# Tuning an antibody Fv against a T9SS sorting domain protein

The target is a T9SS type A sorting domain-containing protein from Bacteroidales, possibly just one domain of it. Its site combines a hydrophobic, lysine-flanked strand surface with an adjoining loop.

Target sequence: MKHILLTSALSLIALLSSASTTGVPESGWESVKSDVQDTRMVVKEPEIEIRTAPLLIVVSTSQQVRIKIFSILGRLVSDATLQPGTSRLSLDSHGVYIVKAGTLTCKVAI

Starting Fv: VH: EVQLVESGGGLMRPGGSLKLSCAASGFDFDDYGMSWVRQTPEKRLEWVAYINLLGDEKYYADTEKGRFTISRDNAKNTLYLQLSSLKIEDTAMYYCVRVTVQDDTPHYWGQGTSVTVSS VL: DIKMTQSPSSMYASLGERVTFTCKASQDISSYVSWFQQRPGKSPKTLIYRATNLQDGVPSRFSGSGSGQDYSLTISSLEYEDMGVYFCLQYYSLPLTFGGGTKLELK

The predicted pose of the binder on its target:
Amino acid sequence: MKHILLTSALSLIALLSSASTTGVPESGWESVKSDVQDTRMVVKEPEIEIRTAPLLIVVSTSQQVRIKIFSILGRLVSDATLQPGTSRLSLDSHGVYIVKAGTLTCKVAI
Amino acid sequence: EVQLVESGGGLMRPGGSLKLSCAASGFDFDDYGMSWVRQTPEKRLEWVAYINLLGDEKYYADTEKGRFTISRDNAKNTLYLQLSSLKIEDTAMYYCVRVTVQDDTPHYWGQGTSVTVSS
Amino acid sequence: DIKMTQSPSSMYASLGERVTFTCKASQDISSYVSWFQQRPGKSPKTLIYRATNLQDGVPSRFSGSGSGQDYSLTISSLEYEDMGVYFCLQYYSLPLTFGGGTKLELK
């Protein structure tokens, strides 16, 4: 009983510590139920679509996929695992970004 | 374990050419921007060049512009610096540098390869 | 180009002392400063990035501070292995520019 409680408390503390970090967004990706309007298709593949709008990247995927977003100079902006469905990421700056989605690599202009 | 191993340095006369190599291992090389930084005999550190993870964006210090070419082969996990029209002032230890993904600042440094230019 | 000024070029300190290195930028660089240690005969090693963030594997006795144009690196209690040369770097804009370094020697 004590061992279970101590283990549970440590796990809860670790989770709370991660969740309570101020100024660190979790992934910045938001799941959406419906199509995102006024976007430009950048990648259309059988299992993944990548679209853009000003300051926005939208990914629709049929399978779980790890997405990395880099600035053109290589600074990591986001590293997240997306679930099947459509997800969107808002960005703070216009520019060209590098998107790595599984084995796919492309550049997007936002 | 991250390793960056430079090679190709040596003794050269002014006006010569030399190609430096950096073999990378222990990390996903094509996820990182890379840089060359040199240290002069006076121990000053000087940024030389930067190349992004795809190899399609390249930047050079003003004094090296037009004489040096940075490149990479992501299939071979290798970074290159082509030095041309060498000057005595190019004498330095040349370091291969991995740039952080968080901030685009030098993070991991190789052991260096020595380039000496003298007449 | 942004000039990074480190002064003095040499410092002497005793084991256990608090040591502070300073670096001044020629313009506001918004905390885009890294600090490096070069031990004798070794390559530089990154200590601090973005002015205050301790790089993984760096002892907690190292800390960074500053804003605008003025930045500092502090060793809270000097240890023997801390001898070497300390450099700052701005990465606010290209070209990247290093300070001239400050050599730390035992008193």

Numbering is sequential along each chain. All structures and outcomes here were computed, with predictions rather than experiments deciding each verdict.

Initially, heavy-chain CDR-H1 and CDR-H2 met the target's strand residues K68, F70, I98, K100 and K107, while CDR-H2 and CDR-H3 met its I72–L76 loop. Each trial was built on and compared with the baseline, the best design so far.

## CDR-H2 and its neighbours

In trial 1, heavy-chain L54Y was predicted to be severely damaging. Leucine had rested against target I98 and K107, whereas the variant could not be placed reliably. An aromatic ring may be too bulky there.

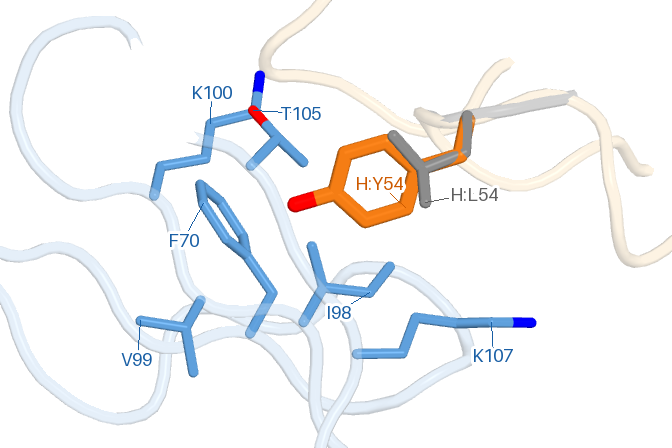
Heavy-chain L54Y overlaid on the earlier pose, with the old side chain gray, the new one orange and target residues, including I98 and K107, blue. Dashes in these pictures mark polar contacts in a single prediction; the text follows the consensus of the predictions, so the two can differ.

Heavy-chain D56M/Y59L, trial 2, underperformed badly in silico. D56 had formed a salt bridge with target K107, and Y59 had leaned on target L73. No dependable arrangement emerged. Losing the charge pair is a plausible cause, though neither mutation was tested alone.

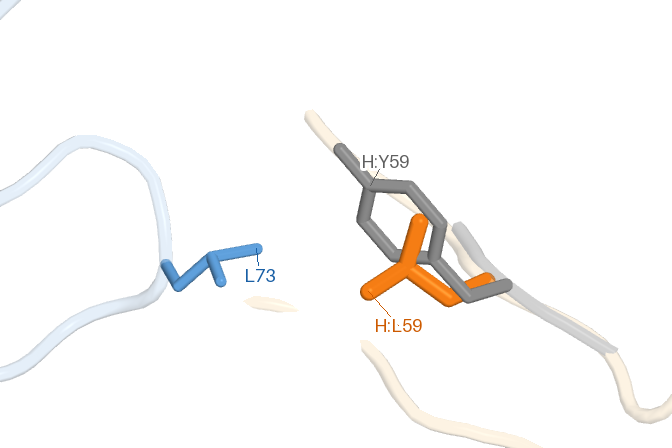
Heavy-chain Y59L overlaid on the earlier pose beside target L73.

Trial 3 combined heavy-chain D30Q/E57F/Q102E and was predicted to be damaging. Previously, the D30 backbone had hydrogen-bonded to target K100, E57 had contacted target I72, and Q102 had grazed target R75. The variant's placement was too uncertain to identify a cause.

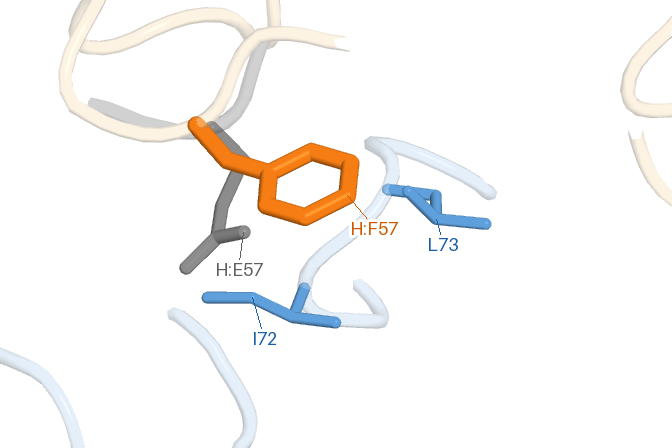
Heavy-chain E57F overlaid on the earlier pose near target I72 and L73.

With heavy-chain L54V/E57D, trial 4 underperformed in silico. Both side chains became shorter, perhaps leaving position 54 short of target I98 and K107, and position 57 short of target I72, but no trustworthy pose confirmed this. The starting design remained the baseline.

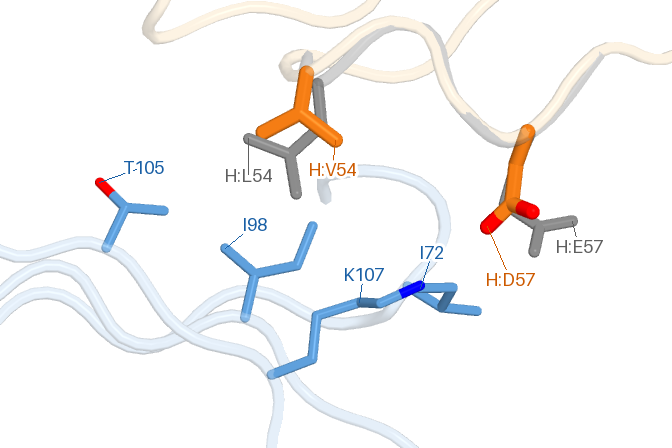
Heavy-chain L54V/E57D overlaid on the earlier pose with target I72, I98, T105 and K107.

## CDR-H3 and the target loop

Trial 5, heavy-chain V101Y/Q102R, outperformed the baseline in silico by a wide margin. V101 had lain against target L76 and shared a backbone hydrogen bond with it. In the shifted pose, Y101 met target L73 instead, while R102, like the glutamine, only brushed target R75.

Heavy-chain T100 also gained contact with target G74, and heavy-chain D103 hydrogen-bonded to the target L76 backbone. The benefit may have come from this reseating of CDR-H3, so neither mutation can take sole credit. Both were carried forward.

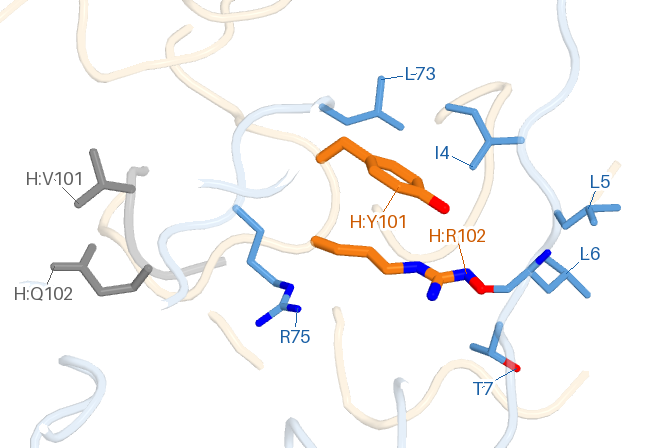
Heavy-chain V101Y/Q102R near target L73, R75 and I4–T7, with the old binder overlaid on the new pose.

Heavy-chain D103I was predicted to be highly damaging in trial 6. Aspartate had contacted target R75 and the L76 backbone, but isoleucine made no lasting contact. The pose moved, and heavy-chain T100 left target G74. The carboxylate probably anchored the loop through a hydrogen bond that a hydrocarbon side chain cannot make.

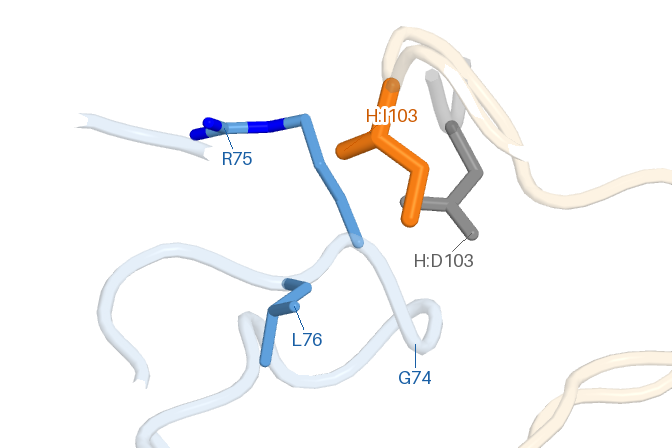
Heavy-chain D103I with target G74, R75 and L76.

In trial 7, heavy-chain R102G underperformed in silico. Either residue only skimmed target R75. Heavy-chain E57 gained contact with target L73, but the T100 contact and D103 hydrogen bond from trial 5 disappeared. Glycine's flexibility may have loosened CDR-H3, and arginine was retained.

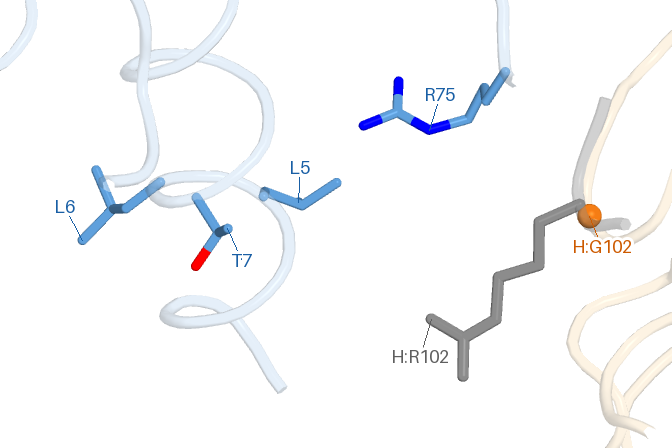
Heavy-chain R102G with target R75 and L5–T7.

## Acidic residues in CDR-H1 and CDR-H2

Trial 8, heavy-chain D31E, was predicted to be tolerated, with essentially no change. Glutamate preserved the salt bridges to target K68 and K100 and the contact with F70. It added packing against both lysines, perhaps offset by the loss of heavy-chain D30's backbone hydrogen bond to target K100. The baseline kept aspartate.

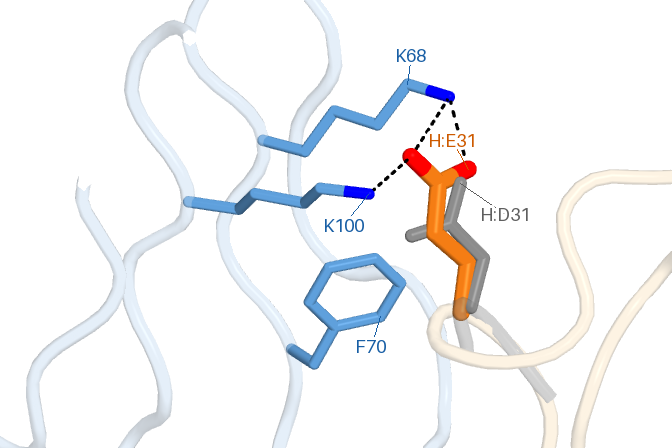
Heavy-chain D31E with target K68, F70 and K100.

Heavy-chain E57M substantially underperformed in silico in trial 9. Methionine kept the contact with target I72 and also reached L73, but the pose shifted. Heavy-chain T100 and Y101 lost their packing, and D103 its hydrogen bond. A local hydrophobic gain apparently came at the expense of CDR-H3.

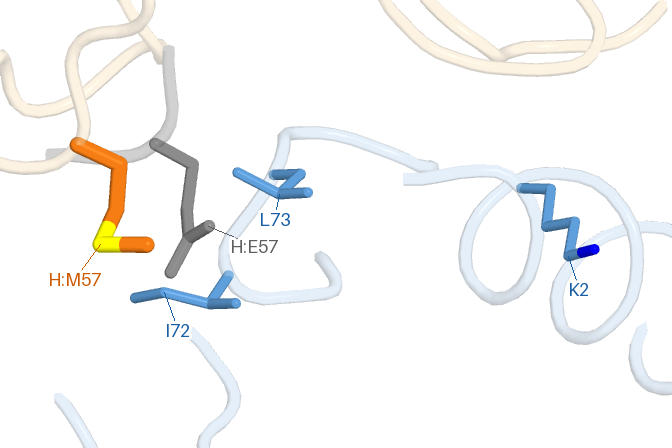
Heavy-chain E57M with target I72, L73 and K2.

## Around target G74 and F70

For trial 10, heavy-chain T100V was predicted to be advantageous, and it joined the baseline. Both residues sat against target G74, so the contacts alone do not explain the gain. Replacing a hydroxyl with a methyl group may suit close packing against glycine.

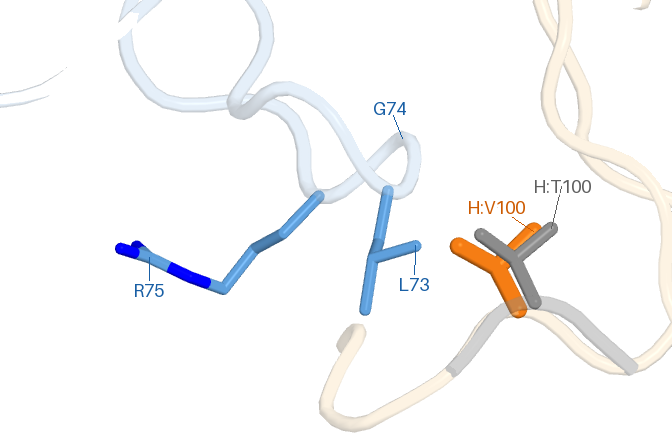
Heavy-chain T100V with target L73, G74 and R75.

Trial 11, heavy-chain V100T/Y101V/R102E, underperformed sharply in silico. These positions had met target G74, L73 and, marginally, R75; afterwards, no convincing pose was found. The variant restored two starting residues and reversed a charge, plausibly undoing the newer CDR-H3 arrangement.

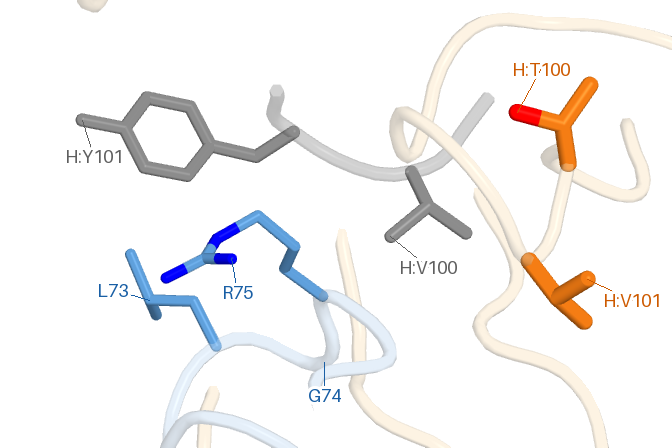
Heavy-chain V100T/Y101V overlaid on the earlier pose with target L73, G74 and R75.

Heavy-chain D31N/L53I/V100I was predicted to be very damaging in trial 12. N31 still touched target F70, but a hydrogen bond to K100 replaced the salt bridges to K68 and K100. I53 retained contact with target F70 and I98, while I100 merely grazed target G74 and R75. Lost charge pairing and poorer fit could both have contributed.

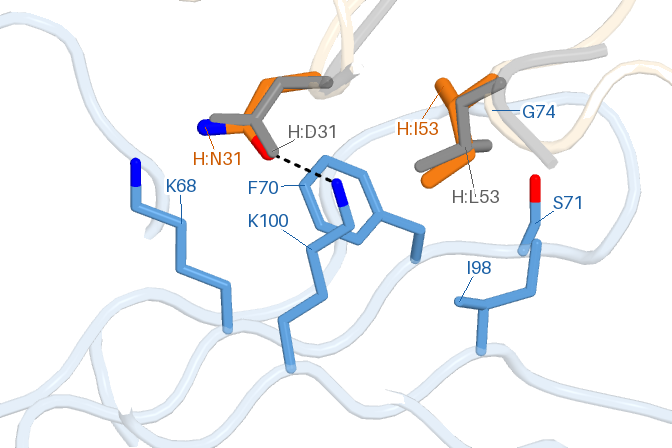
Heavy-chain D31N/L53I with target residues including K68, F70, I98 and K100.

In trial 13, heavy-chain L53K greatly underperformed in silico. Leucine had covered target F70 and I98, and the variant had no reliable placement. A positive charge probably suits neither that hydrophobic patch nor the target lysines around it.

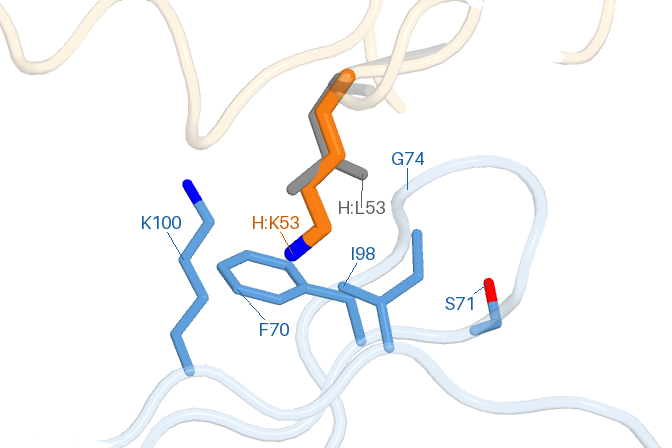
Heavy-chain L53K overlaid on the earlier pose near target F70, I98 and K100.

## The heavy-chain loops and the light-chain edge

Trial 14 paired heavy-chain K58T/Y59I with light-chain L94I and outperformed the baseline in silico. Heavy-chain I59 took over tyrosine's contact with target L73, light-chain I94 newly brushed that leucine, and heavy-chain Y101 moved off it. Heavy-chain position 58 made no persistent contact before or after. Aliphatic packing around L73 may have helped, but the effects were not separated. All three mutations were kept.

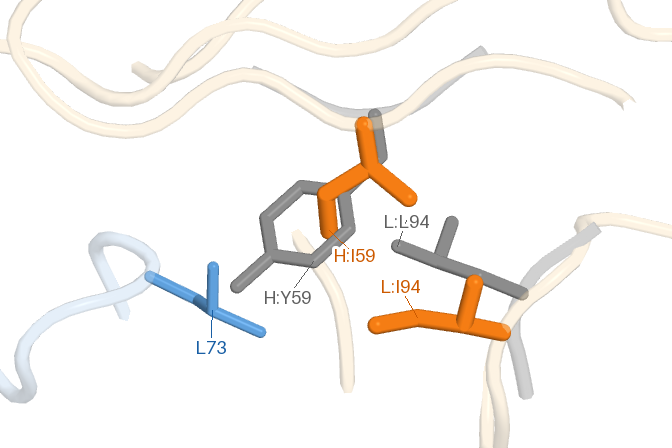
Heavy-chain Y59I and light-chain L94I with target L73.

Heavy-chain D30E/N52Y with light-chain I94H, trial 15, was predicted to be strongly damaging. D30 had held target K100 through a backbone hydrogen bond and, by now, a salt bridge. N52 had hydrogen-bonded to the target I72 backbone and rested on L73, which I94 grazed. The new pose was doubtful, so crowding by tyrosine is only one possible explanation.

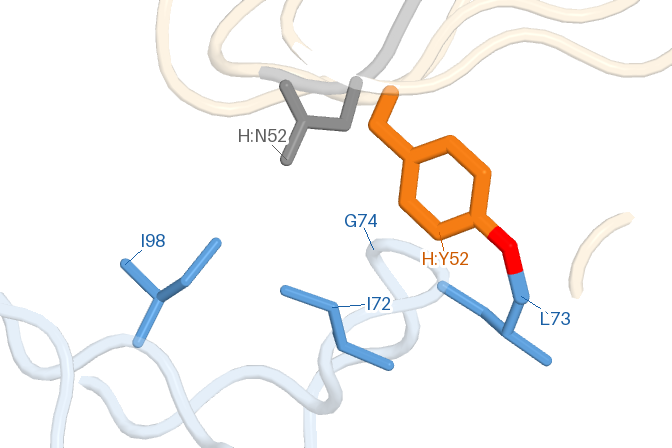
Heavy-chain N52Y with target I72, L73, G74 and I98.

Trial 16 introduced heavy-chain L54M/R102E/D103R and underperformed heavily in silico. L54 had nestled against target I98, T105 and K107, R102 had skimmed target R75, and D103 had engaged both R75 and the L76 backbone. No credible pose remained. Losing D103 would fit trial 6, although the other mutations may share the blame.

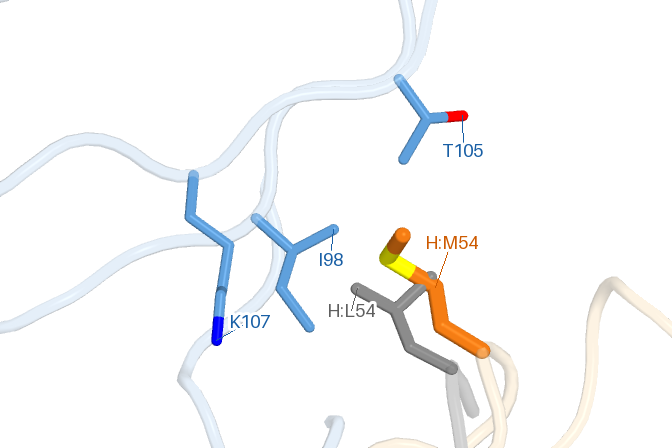
Heavy-chain L54M overlaid on the earlier pose with target I98, T105 and K107.

In trial 17, heavy-chain Y101F/T105S with light-chain S31K was predicted to be advantageous and was adopted. F101 only brushed target R75, as the tyrosine had, and the other two positions made no stable target contact before or after. The contacts leave this gain unexplained.

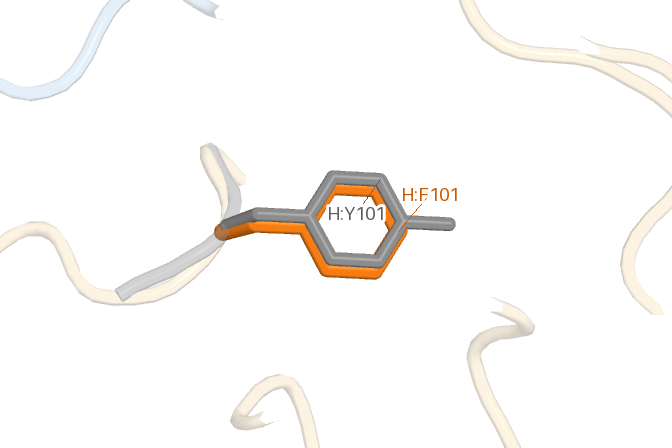
Heavy-chain Y101F, with no target residue close enough to be drawn.

## What this target wants from a binder

The best design came from trial 17 and far outperformed the start in silico, with a confidently predicted interface. It carried heavy-chain K58T/Y59I/T100V/V101F/Q102R/T105S and light-chain S31K/L94I.

Final Fv: VH: EVQLVESGGGLMRPGGSLKLSCAASGFDFDDYGMSWVRQTPEKRLEWVAYINLLGDETIYADTEKGRFTISRDNAKNTLYLQLSSLKIEDTAMYYCVRVVFRDDSPHYWGQGTSVTVSS VL: DIKMTQSPSSMYASLGERVTFTCKASQDISKYVSWFQQRPGKSPKTLIYRATNLQDGVPSRFSGSGSGQDYSLTISSLEYEDMGVYFCLQYYSIPLTFGGGTKLELK

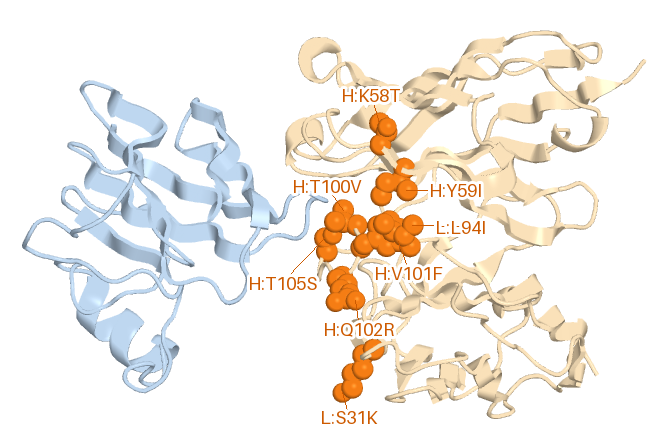
The final complex, with the target pale blue, the binder pale orange and side chains that differ from the start as orange spheres.

On the strands, the predictions favor a hydrophobic centre bordered by acids. Heavy-chain L53 and L54 covered target F70 and I98, while heavy-chain D30, D31 and D56 paired with the surrounding lysines. Glutamate also served at position 31.

Along the target loop, they favor backbone hydrogen bonds from heavy-chain Y50, N52 and D103, with heavy-chain E57 against target I72, I59 against L73 and V100 against G74. An aromatic residue at heavy-chain 101 together with arginine at 102 was also favored, despite little final contact.

The predictions argue against lysine at heavy-chain 53, tyrosine at 54, methionine at 57, glycine at 102 and isoleucine at 103. Removing the acid at heavy-chain 31 or 56 also looks risky, though that was tried only in combinations. An added contact was no guarantee of improvement when CDR-H3 lost its hold on the target loop.